# Reading the interface between a nanobody and a YdhG-like protein

The target is a bacterial YdhG-like domain-containing protein, and the sequence used here may be just one domain of it. The site spans several strands, the edge of a helix and neighbouring loops, including one rich in lysine and arginine near the C-terminus. The binder is a 124-residue nanobody.

Target sequence: MFAPKVRKHAPHQFVLDAIEHLSPATRPMFGCLAVYLQEKIVFILRDRPRAPQDNGLWIATTIEHHASLRRDFPNLRSIGVLGKDVTGWQILPADAPDFEEAALRACAMVEARDPRIGKIPKARRKPKSRR

Starting nanobody: QVQLVESGGGSVQAGGSLRLSCAASGSIFSSRSTAWFRQAPGKGREGVAVIDWGAMVSDAVKGRFTISQDNAKNTLYLQMNSLKPEDTAMYYCAAEAPYFRGGDISDEKAYQYWGQGTQVTVSS

The predicted pose of the binder on its target:
Amino acid sequence: MFAPKVRKHAPHQFVLDAIEHLSPATRPMFGCLAVYLQEKIVFILRDRPRAPQDNGLWIATTIEHHASLRRDFPNLRSIGVLGKDVTGWQILPADAPDFEEAALRACAMVEARDPRIGKIPKARRKPKSRR
Amino acid sequence: QVQLVESGGGSVQAGGSLRLSCAASGSIFSSRSTAWFRQAPGKGREGVAVIDWGAMVSDAVKGRFTISQDNAKNTLYLQMNSLKPEDTAMYYCAAEAPYFRGGDISDEKAYQYWGQGTQVTVSS
């Protein structure tokens, strides 16, 4: 018999509260929380004791948008531990002094459908033509 | 009726590498979350690596294991480097059920399709 999960607050719950009206879907993974709007992943929320420098709000984006996003977010940076050459992910660090303001700004950008935030997961894309 | 078949397991000395493969009998991996799990003797089955948006791994294997998939070949992979004796386990390939993905994708309950496993043994 599976014991009911002890309910915990999500990592950085204020982010979920700010976008609740957009009906986000969430998926826990390895103690983090993936946040989706429709078919797109937009954020990963991380608040774990190991590697605390990687805690915060991870923005799903691509490399061509890094420079423009860094102009909007002074403390935005890449996540070195995940793989320095490929991911596209950028982090709003939880230990930055502007973290809550920056995270809420990212939420507003997602609400405005800013094309620099969000990706359709590759594992969920239909194959391009003949399979 | 989808079938998953793991291969690539074996015995290796600590510090060594292995690459696991999981062949699917149909086009299952392109449309759902996929994962590798492992089960050491006397322990529960635990998530090792998942693919959803991108790849994530458990803290225990971070920096050492990489999950990937080739949708054209219906194959899921786990590259295992810097192996340790505590990595000794039966390794299972899994794919999520085709309905809503509300649950924890590092938890085995999110997964409907399972292989029979391939043994990895790491000696010191």

Nothing here is measured in a lab: all structures and effects on binding are computed predictions. Residues are numbered sequentially along each chain, not by an antibody numbering scheme. Every mutation is in the nanobody, and each design is built on and compared with the best so far, the incumbent.

## Around the Arg27 strand

Should D104T be made, predicted recognition of the target will deteriorate sharply. In the starting design, Asp104 of CDR3 rests against the target's Pro28. With threonine there, the complex cannot be placed reliably. Branching close to the backbone may disturb the loop, though the old contact alone does not explain so large a loss.

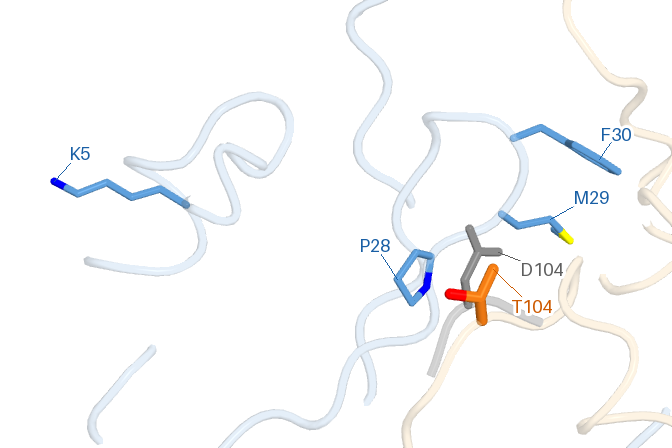
D104T near the target's Lys5, Pro28, Met29 and Phe30, with the old side chain gray, the new one orange and target residues blue. Here and below, any dashes link polar atoms that lie close in one sampled model; the text follows the consensus of the predictions, so the two can differ.

In silico, F100W should raise affinity for the target. Phe100 in CDR3 has no lasting contact, whereas tryptophan lies against the target's Arg27, Tyr36 and Arg124. The larger indole ring probably bridges a gap, and its electron-rich face is a good partner for arginine. This design becomes the incumbent.

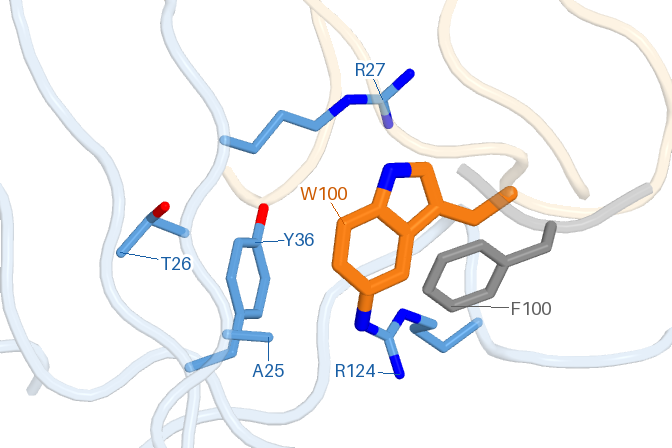
F100W with the target's Arg27, Tyr36 and Arg124, the old binder laid onto the new pose.

For binding, W100F + I105P is predicted to be about neutral. Back as phenylalanine, position 100 keeps only the target's Arg27. In CDR3, Pro105 touches the target's Arg27 and Met29 as isoleucine did, but lacks an amide hydrogen and loses the backbone hydrogen bond with Pro28. New contacts elsewhere, including a salt bridge from the binder's Asp52 to the target's Arg27, may offset these losses. The incumbent stays.

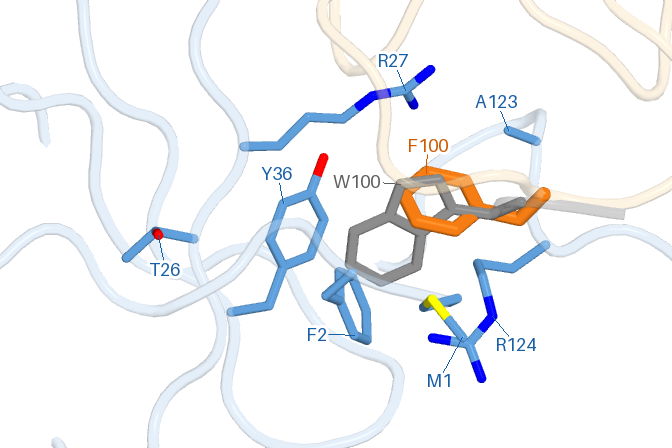
W100F beside the target's Arg27, Tyr36, Ala123 and Arg124.

Per the model, binding after I105E moves steeply downward, and no dependable pose emerges. The binder's Ile105 lies against the target's Arg27 and Met29. Glutamate might seem a natural partner for arginine, but isoleucine and proline both offer a nonpolar surface here, and putting a charge beside methionine probably costs too much.

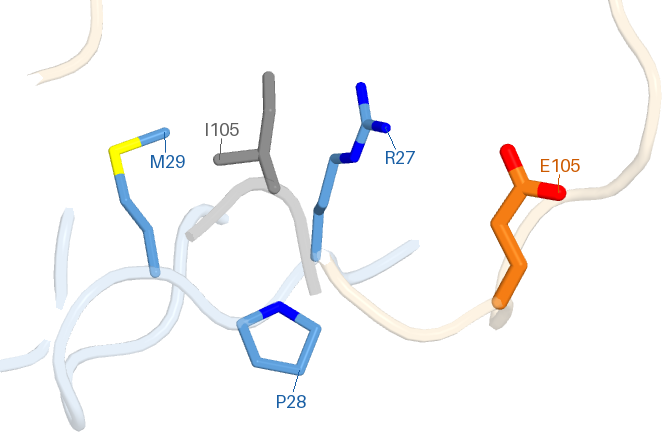
I105E by the target's Arg27, Pro28 and Met29, the variant laid onto the earlier design's pose.

There is reason to expect that V50D makes binding much weaker. Val50 in CDR2 makes a hydrophobic contact with the target's Phe30, and with aspartate the binding arrangement becomes uncertain. A carboxylate tucked against that ring would likely give up its water and get little in return.

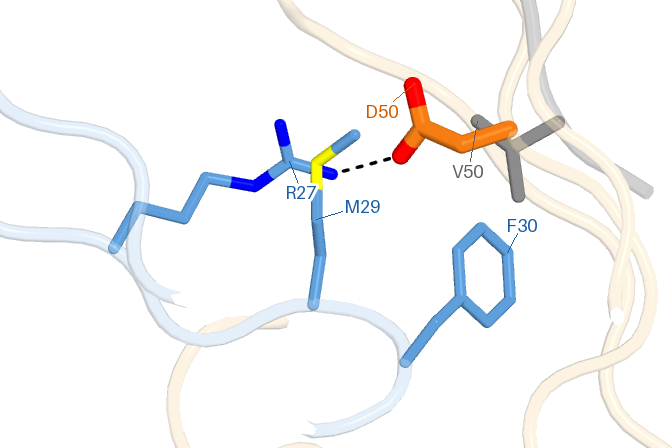
V50D next to the target's Arg27, Met29 and Phe30.

## The Trp89 patch and the C-terminal loop

Should G54L + I105F be made, predicted recognition will improve. Gly54 in CDR2 makes no consistent contact, but leucine reaches the target's Trp58, Leu82 and Trp89, a hydrophobic cluster well suited to it. Phe105 preserves isoleucine's contacts with the target's Arg27 and Met29 and its backbone bond with Pro28. The binder's Trp53 also gains a backbone hydrogen bond to the target's Trp89. Leucine is the more visible change, but this comparison cannot divide the credit. Both mutations enter the incumbent.

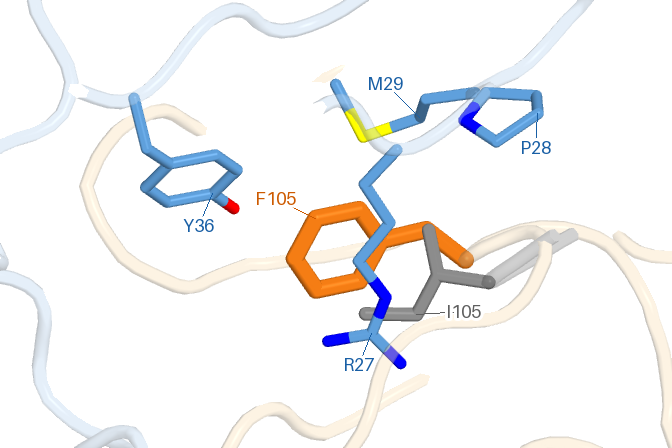
I105F with the target's Arg27, Pro28, Met29 and Tyr36.

In silico, W53Q should lower affinity. Trp53 in CDR2 nestles among the target's Met29, Ala34, Tyr36, Ile41, Ile44, Trp89 and Pro121, hydrogen bonding to Tyr36 and, through its backbone, to Trp89. Glutamine touches only Ile120 and Pro121, with a hydrogen bond to the Ile120 backbone. That polar link seems a poor trade for a ring in a largely nonpolar pocket.

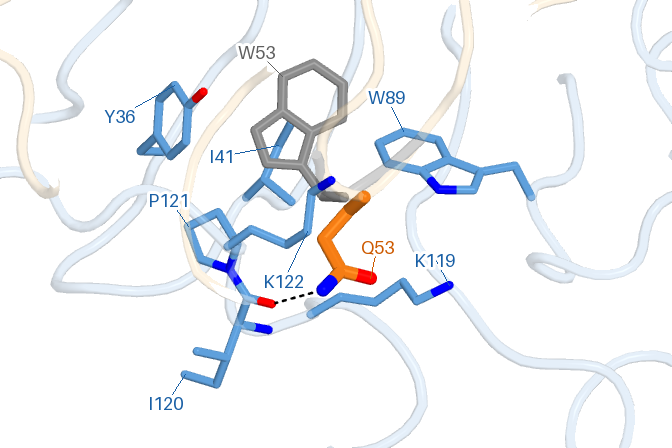
W53Q among the target's Tyr36, Ile41, Trp89, Ile120 and Pro121.

For binding, E96P + W100F is predicted to be harmful. Proline in CDR3 removes the salt bridge between the binder's Glu96 and the target's Arg27. Trp100 by now touches the target's Arg27, Tyr36 and Ala123 through Arg125, hydrogen bonding to that loop's backbone, while phenylalanine merely grazes Arg27. The binder's Arg32, Asp52 and Pro98 lose hydrogen bonds to the loop too. Either mutation could be responsible, since both loosen the hold on Arg27.

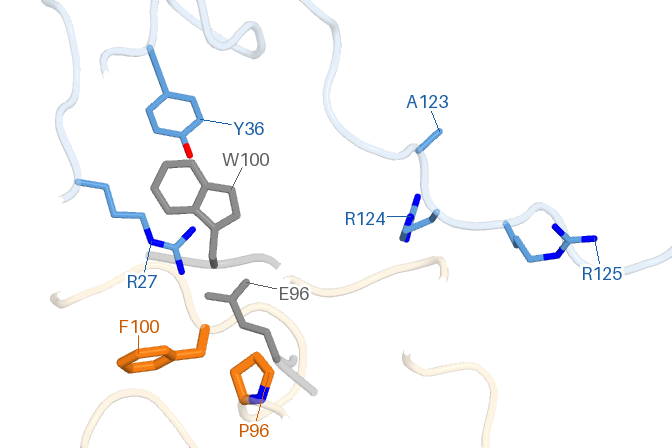
W100F and E96P near the target's Arg27, Tyr36, Ala123, Arg124 and Arg125.

Per the model, binding after M56Y + Y99D falls far below the incumbent's, with no trustworthy pose. Met56 in CDR2 fits against the target's Met29, Phe30 and Trp58, where a rigid tyrosine may not fit as a flexible methionine does. Tyr99 in CDR3 lies along the target's Arg124 and Lys126, and aspartate offers a complementary charge but much less surface. The two effects cannot be separated.

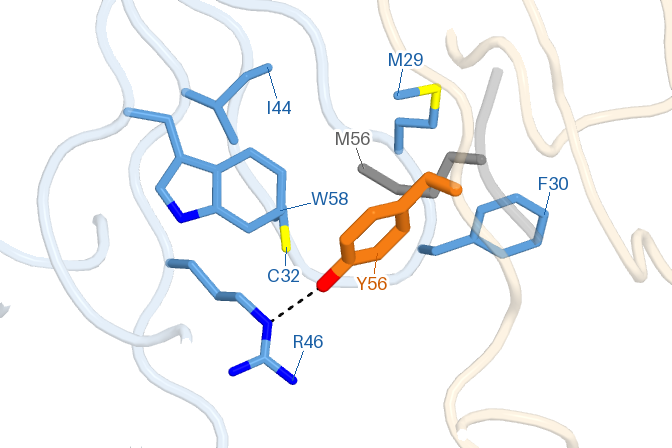
M56Y beside the target's Met29, Phe30, Cys32 and Trp58.

## Lys122 and the surface facing CDR2

There is reason to expect that S30P + I51G makes binding much weaker. Ser30 in CDR1 and Ile51 in CDR2 only brush the target's Lys122; proline still does, and glycine drops away. Yet the binder's Phe29 and Arg32 both lose backbone hydrogen bonds to that lysine. The damage may be indirect, with proline constraining one loop or glycine removing support from the other.

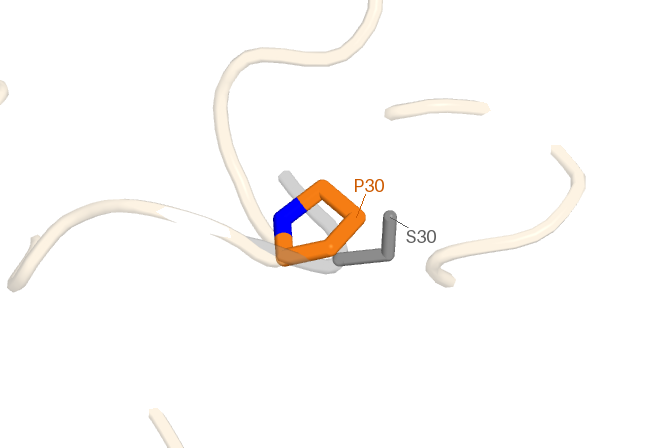
S30P, with no target residue close enough to be drawn.

Should W53F + S106F be made, predicted recognition will deteriorate severely. The binder's Phe53 keeps the target's Met29, Ile41, Ile44 and Trp89, but gives up Ala34, Tyr36 and Pro121. In CDR3, Phe106 still touches the target's Phe30 but cannot make serine's hydrogen bond to its backbone. The binder's Val50, Met56 and Lys62 also lose contacts. A smaller ring at 53 or crowding at 106 could each contribute.

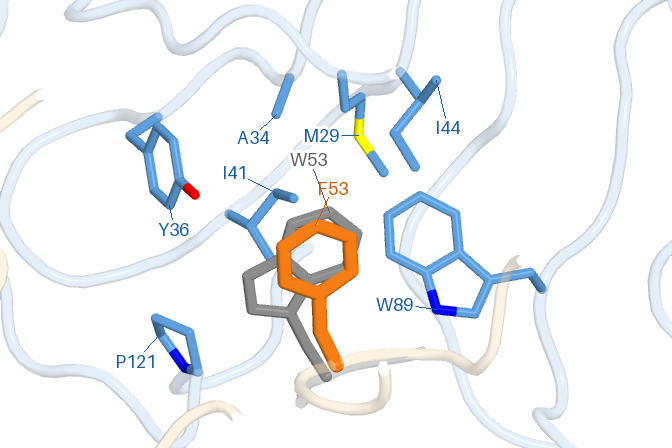
W53F with the target's Met29, Tyr36, Ile41, Ile44 and Trp89.

In silico, W53L + A55W should lower affinity greatly. The binder's Leu53 reaches only the target's Ile41, Lys119 and Pro121, abandoning Met29, Ile44 and Trp89. Next along CDR2, Trp55 leans on the target's Leu82, which alanine scarcely reached. The binder's Asp52 gains a salt bridge with the target's Arg124 but loses Lys122 and Ala123. Leucine may be the wrong shape for the pocket, or the added bulk at 55 may displace the loop.

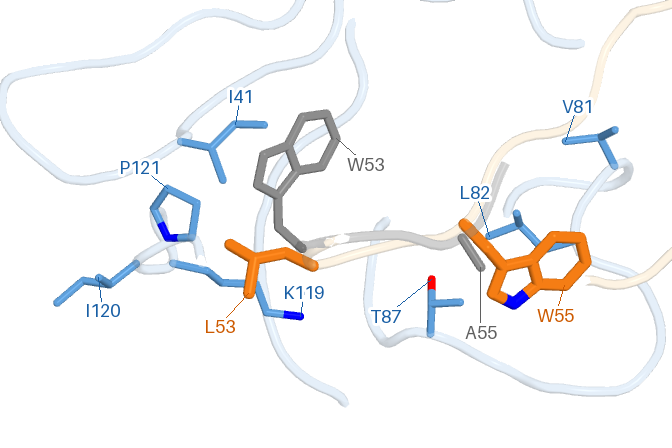
W53L and A55W near the target's Ile41, Leu82, Lys119 and Pro121.

For binding, L54S is predicted to be detrimental. The binder's small, polar serine loses the target's Trp58 and only skims Leu82 and Trp89. The backbone bond from the binder's Trp53 to the target's Trp89 goes too, as do some hydrogen bonds between CDR3 and the C-terminal loop. As a lone mutation, this shows that Leu54 contributes in the model, probably by filling the hydrophobic cluster.

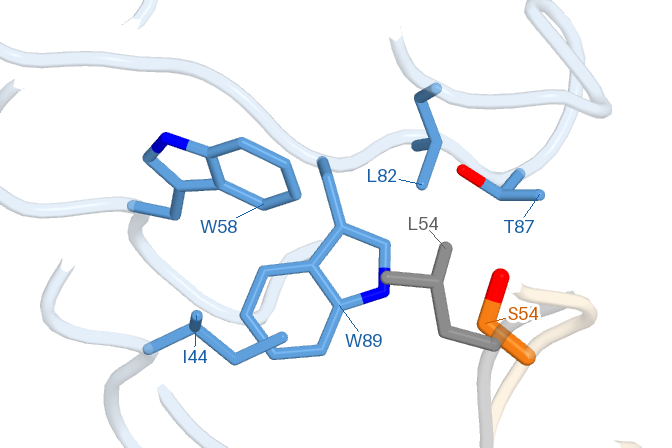
L54S facing the target's Ile44, Trp58, Leu82 and Trp89.

## The Arg48 loop, CDR2 and the rim

Per the model, binding after D59T + G103R moves a long way downward. Threonine in CDR2 still touches the target's Arg50 but forfeits Asp59's salt bridge with Arg48. In CDR3, Arg103 retains glycine's backbone hydrogen bond to the target's Arg27, and several hydrogen bonds elsewhere disappear. Both mutations make the binder more positive against an arginine-rich surface, a plausible shared cause.

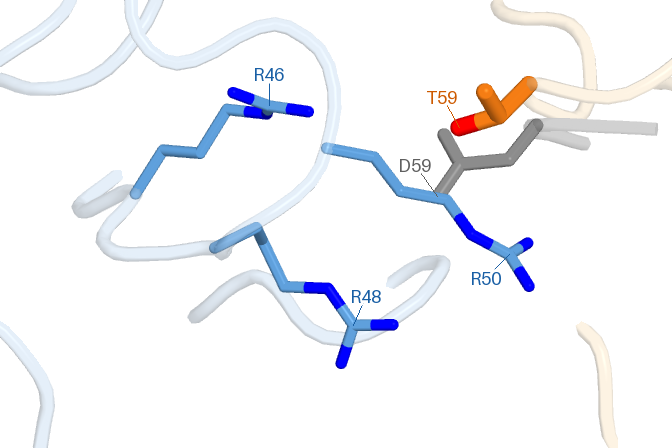
D59T beside the target's Arg46, Arg48 and Arg50.

There is reason to expect that R32P + D59Y makes binding far weaker. Proline in CDR1 loses Arg32's backbone hydrogen bond to the target's Lys122, and the binder's Phe29 and Asp52 lose their bonds to that residue as well. The binder's Tyr59, like threonine, keeps the target's Arg50 but cannot form the Arg48 salt bridge. That bridge looks valuable, although it is never removed on its own.

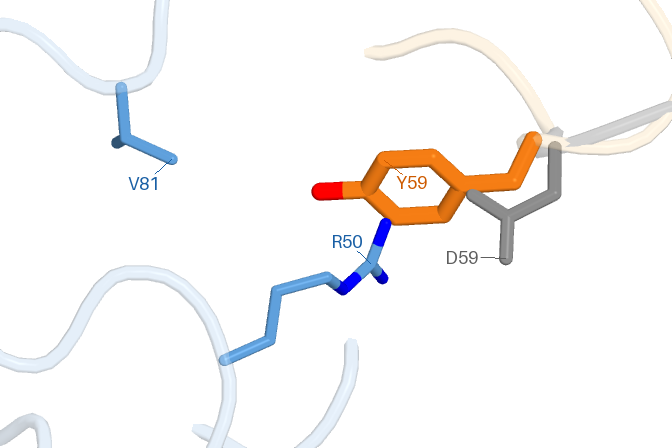
D59Y with the target's Arg50 and Val81, the old binder laid onto the new pose.

Should W53F + V57Y be made, predicted recognition will improve. The binder's Phe53 again holds the target's Met29, Ile41, Ile44 and Trp89, while shedding Ala34, Pro121 and tryptophan's hydrogen bonds to Tyr36 and Trp89. Tyr57 in CDR2 only grazes the target's Phe30, as valine did. The contacts do not explain the gain, and neither mutation can claim it alone. Phenylalanine is evidently workable at 53, which casts suspicion on S106F in the earlier pairing. This design becomes the incumbent.

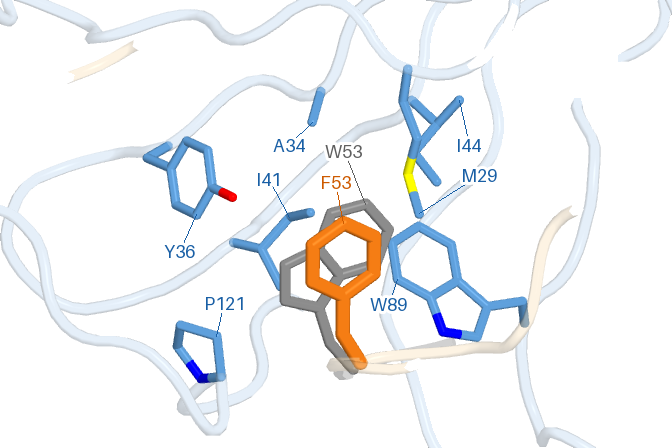
W53F among the target's Met29, Ala34, Ile41, Ile44 and Trp89.

In silico, E108P should leave affinity about unchanged. Neither glutamate nor proline at this CDR3 position keeps any contact with the target, and the loop apparently accommodates the stiffer residue. The incumbent stays.

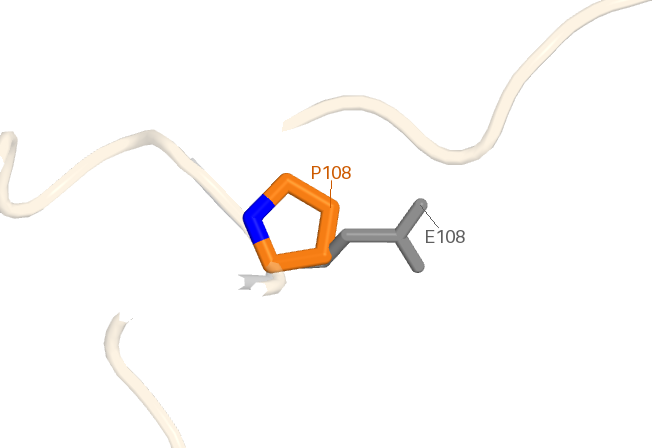
E108P, with no target residue near enough to be shown.

## What the target wants

The best design overall carries W53F + G54L + V57Y + F100W + I105F. It is predicted to bind far better than the starting nanobody, with a confidently modelled interface.

Final nanobody: QVQLVESGGGSVQAGGSLRLSCAASGSIFSSRSTAWFRQAPGKGREGVAVIDFLAMYSDAVKGRFTISQDNAKNTLYLQMNSLKPEDTAMYYCAAEAPYWRGGDFSDEKAYQYWGQGTQVTVSS

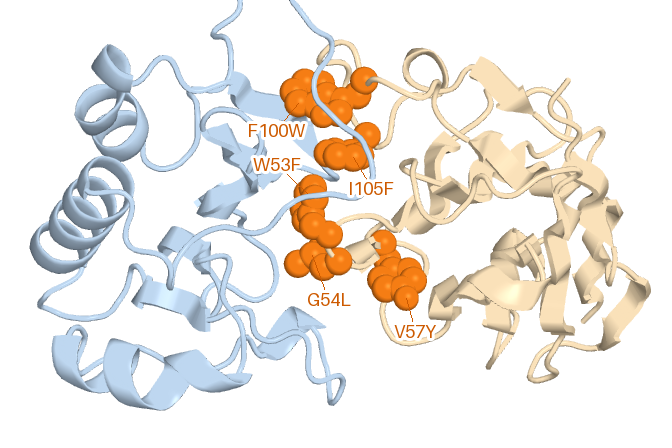
The whole final complex, with the target pale blue, the binder pale orange and side chains that differ from the start as orange spheres.

The predictions favor a hydrophobic CDR2: an aromatic ring at 53 against the target's Met29, Ile41, Ile44 and Trp89, leucine at 54 against Trp58, Leu82 and Trp89, and Val50 and Met56 beside Phe30. In CDR3, they favor tryptophan at 100, spanning the target's Arg27, Tyr36 and C-terminal loop, and a nonpolar residue at 105 over Arg27 and Met29.

Around that core, they favor keeping Asp104 by the target's Pro28 and, on evidence from paired mutations only, Tyr99 along the C-terminal loop, small residues at 103 and 106, and the acids Asp59 and Glu96 opposite the target's Arg48 and Arg27.

They argue against acidic residues at binder positions 50 and 105 and against the polar replacements tried at 53 and 54. More tentatively, they disfavor proline in CDR1 and glycine at 51, near the backbone that holds the target's Lys122. Basic as this target is, the modelled binder does best with nonpolar side chains on the hydrophobic patches and acids placed where they meet an arginine directly.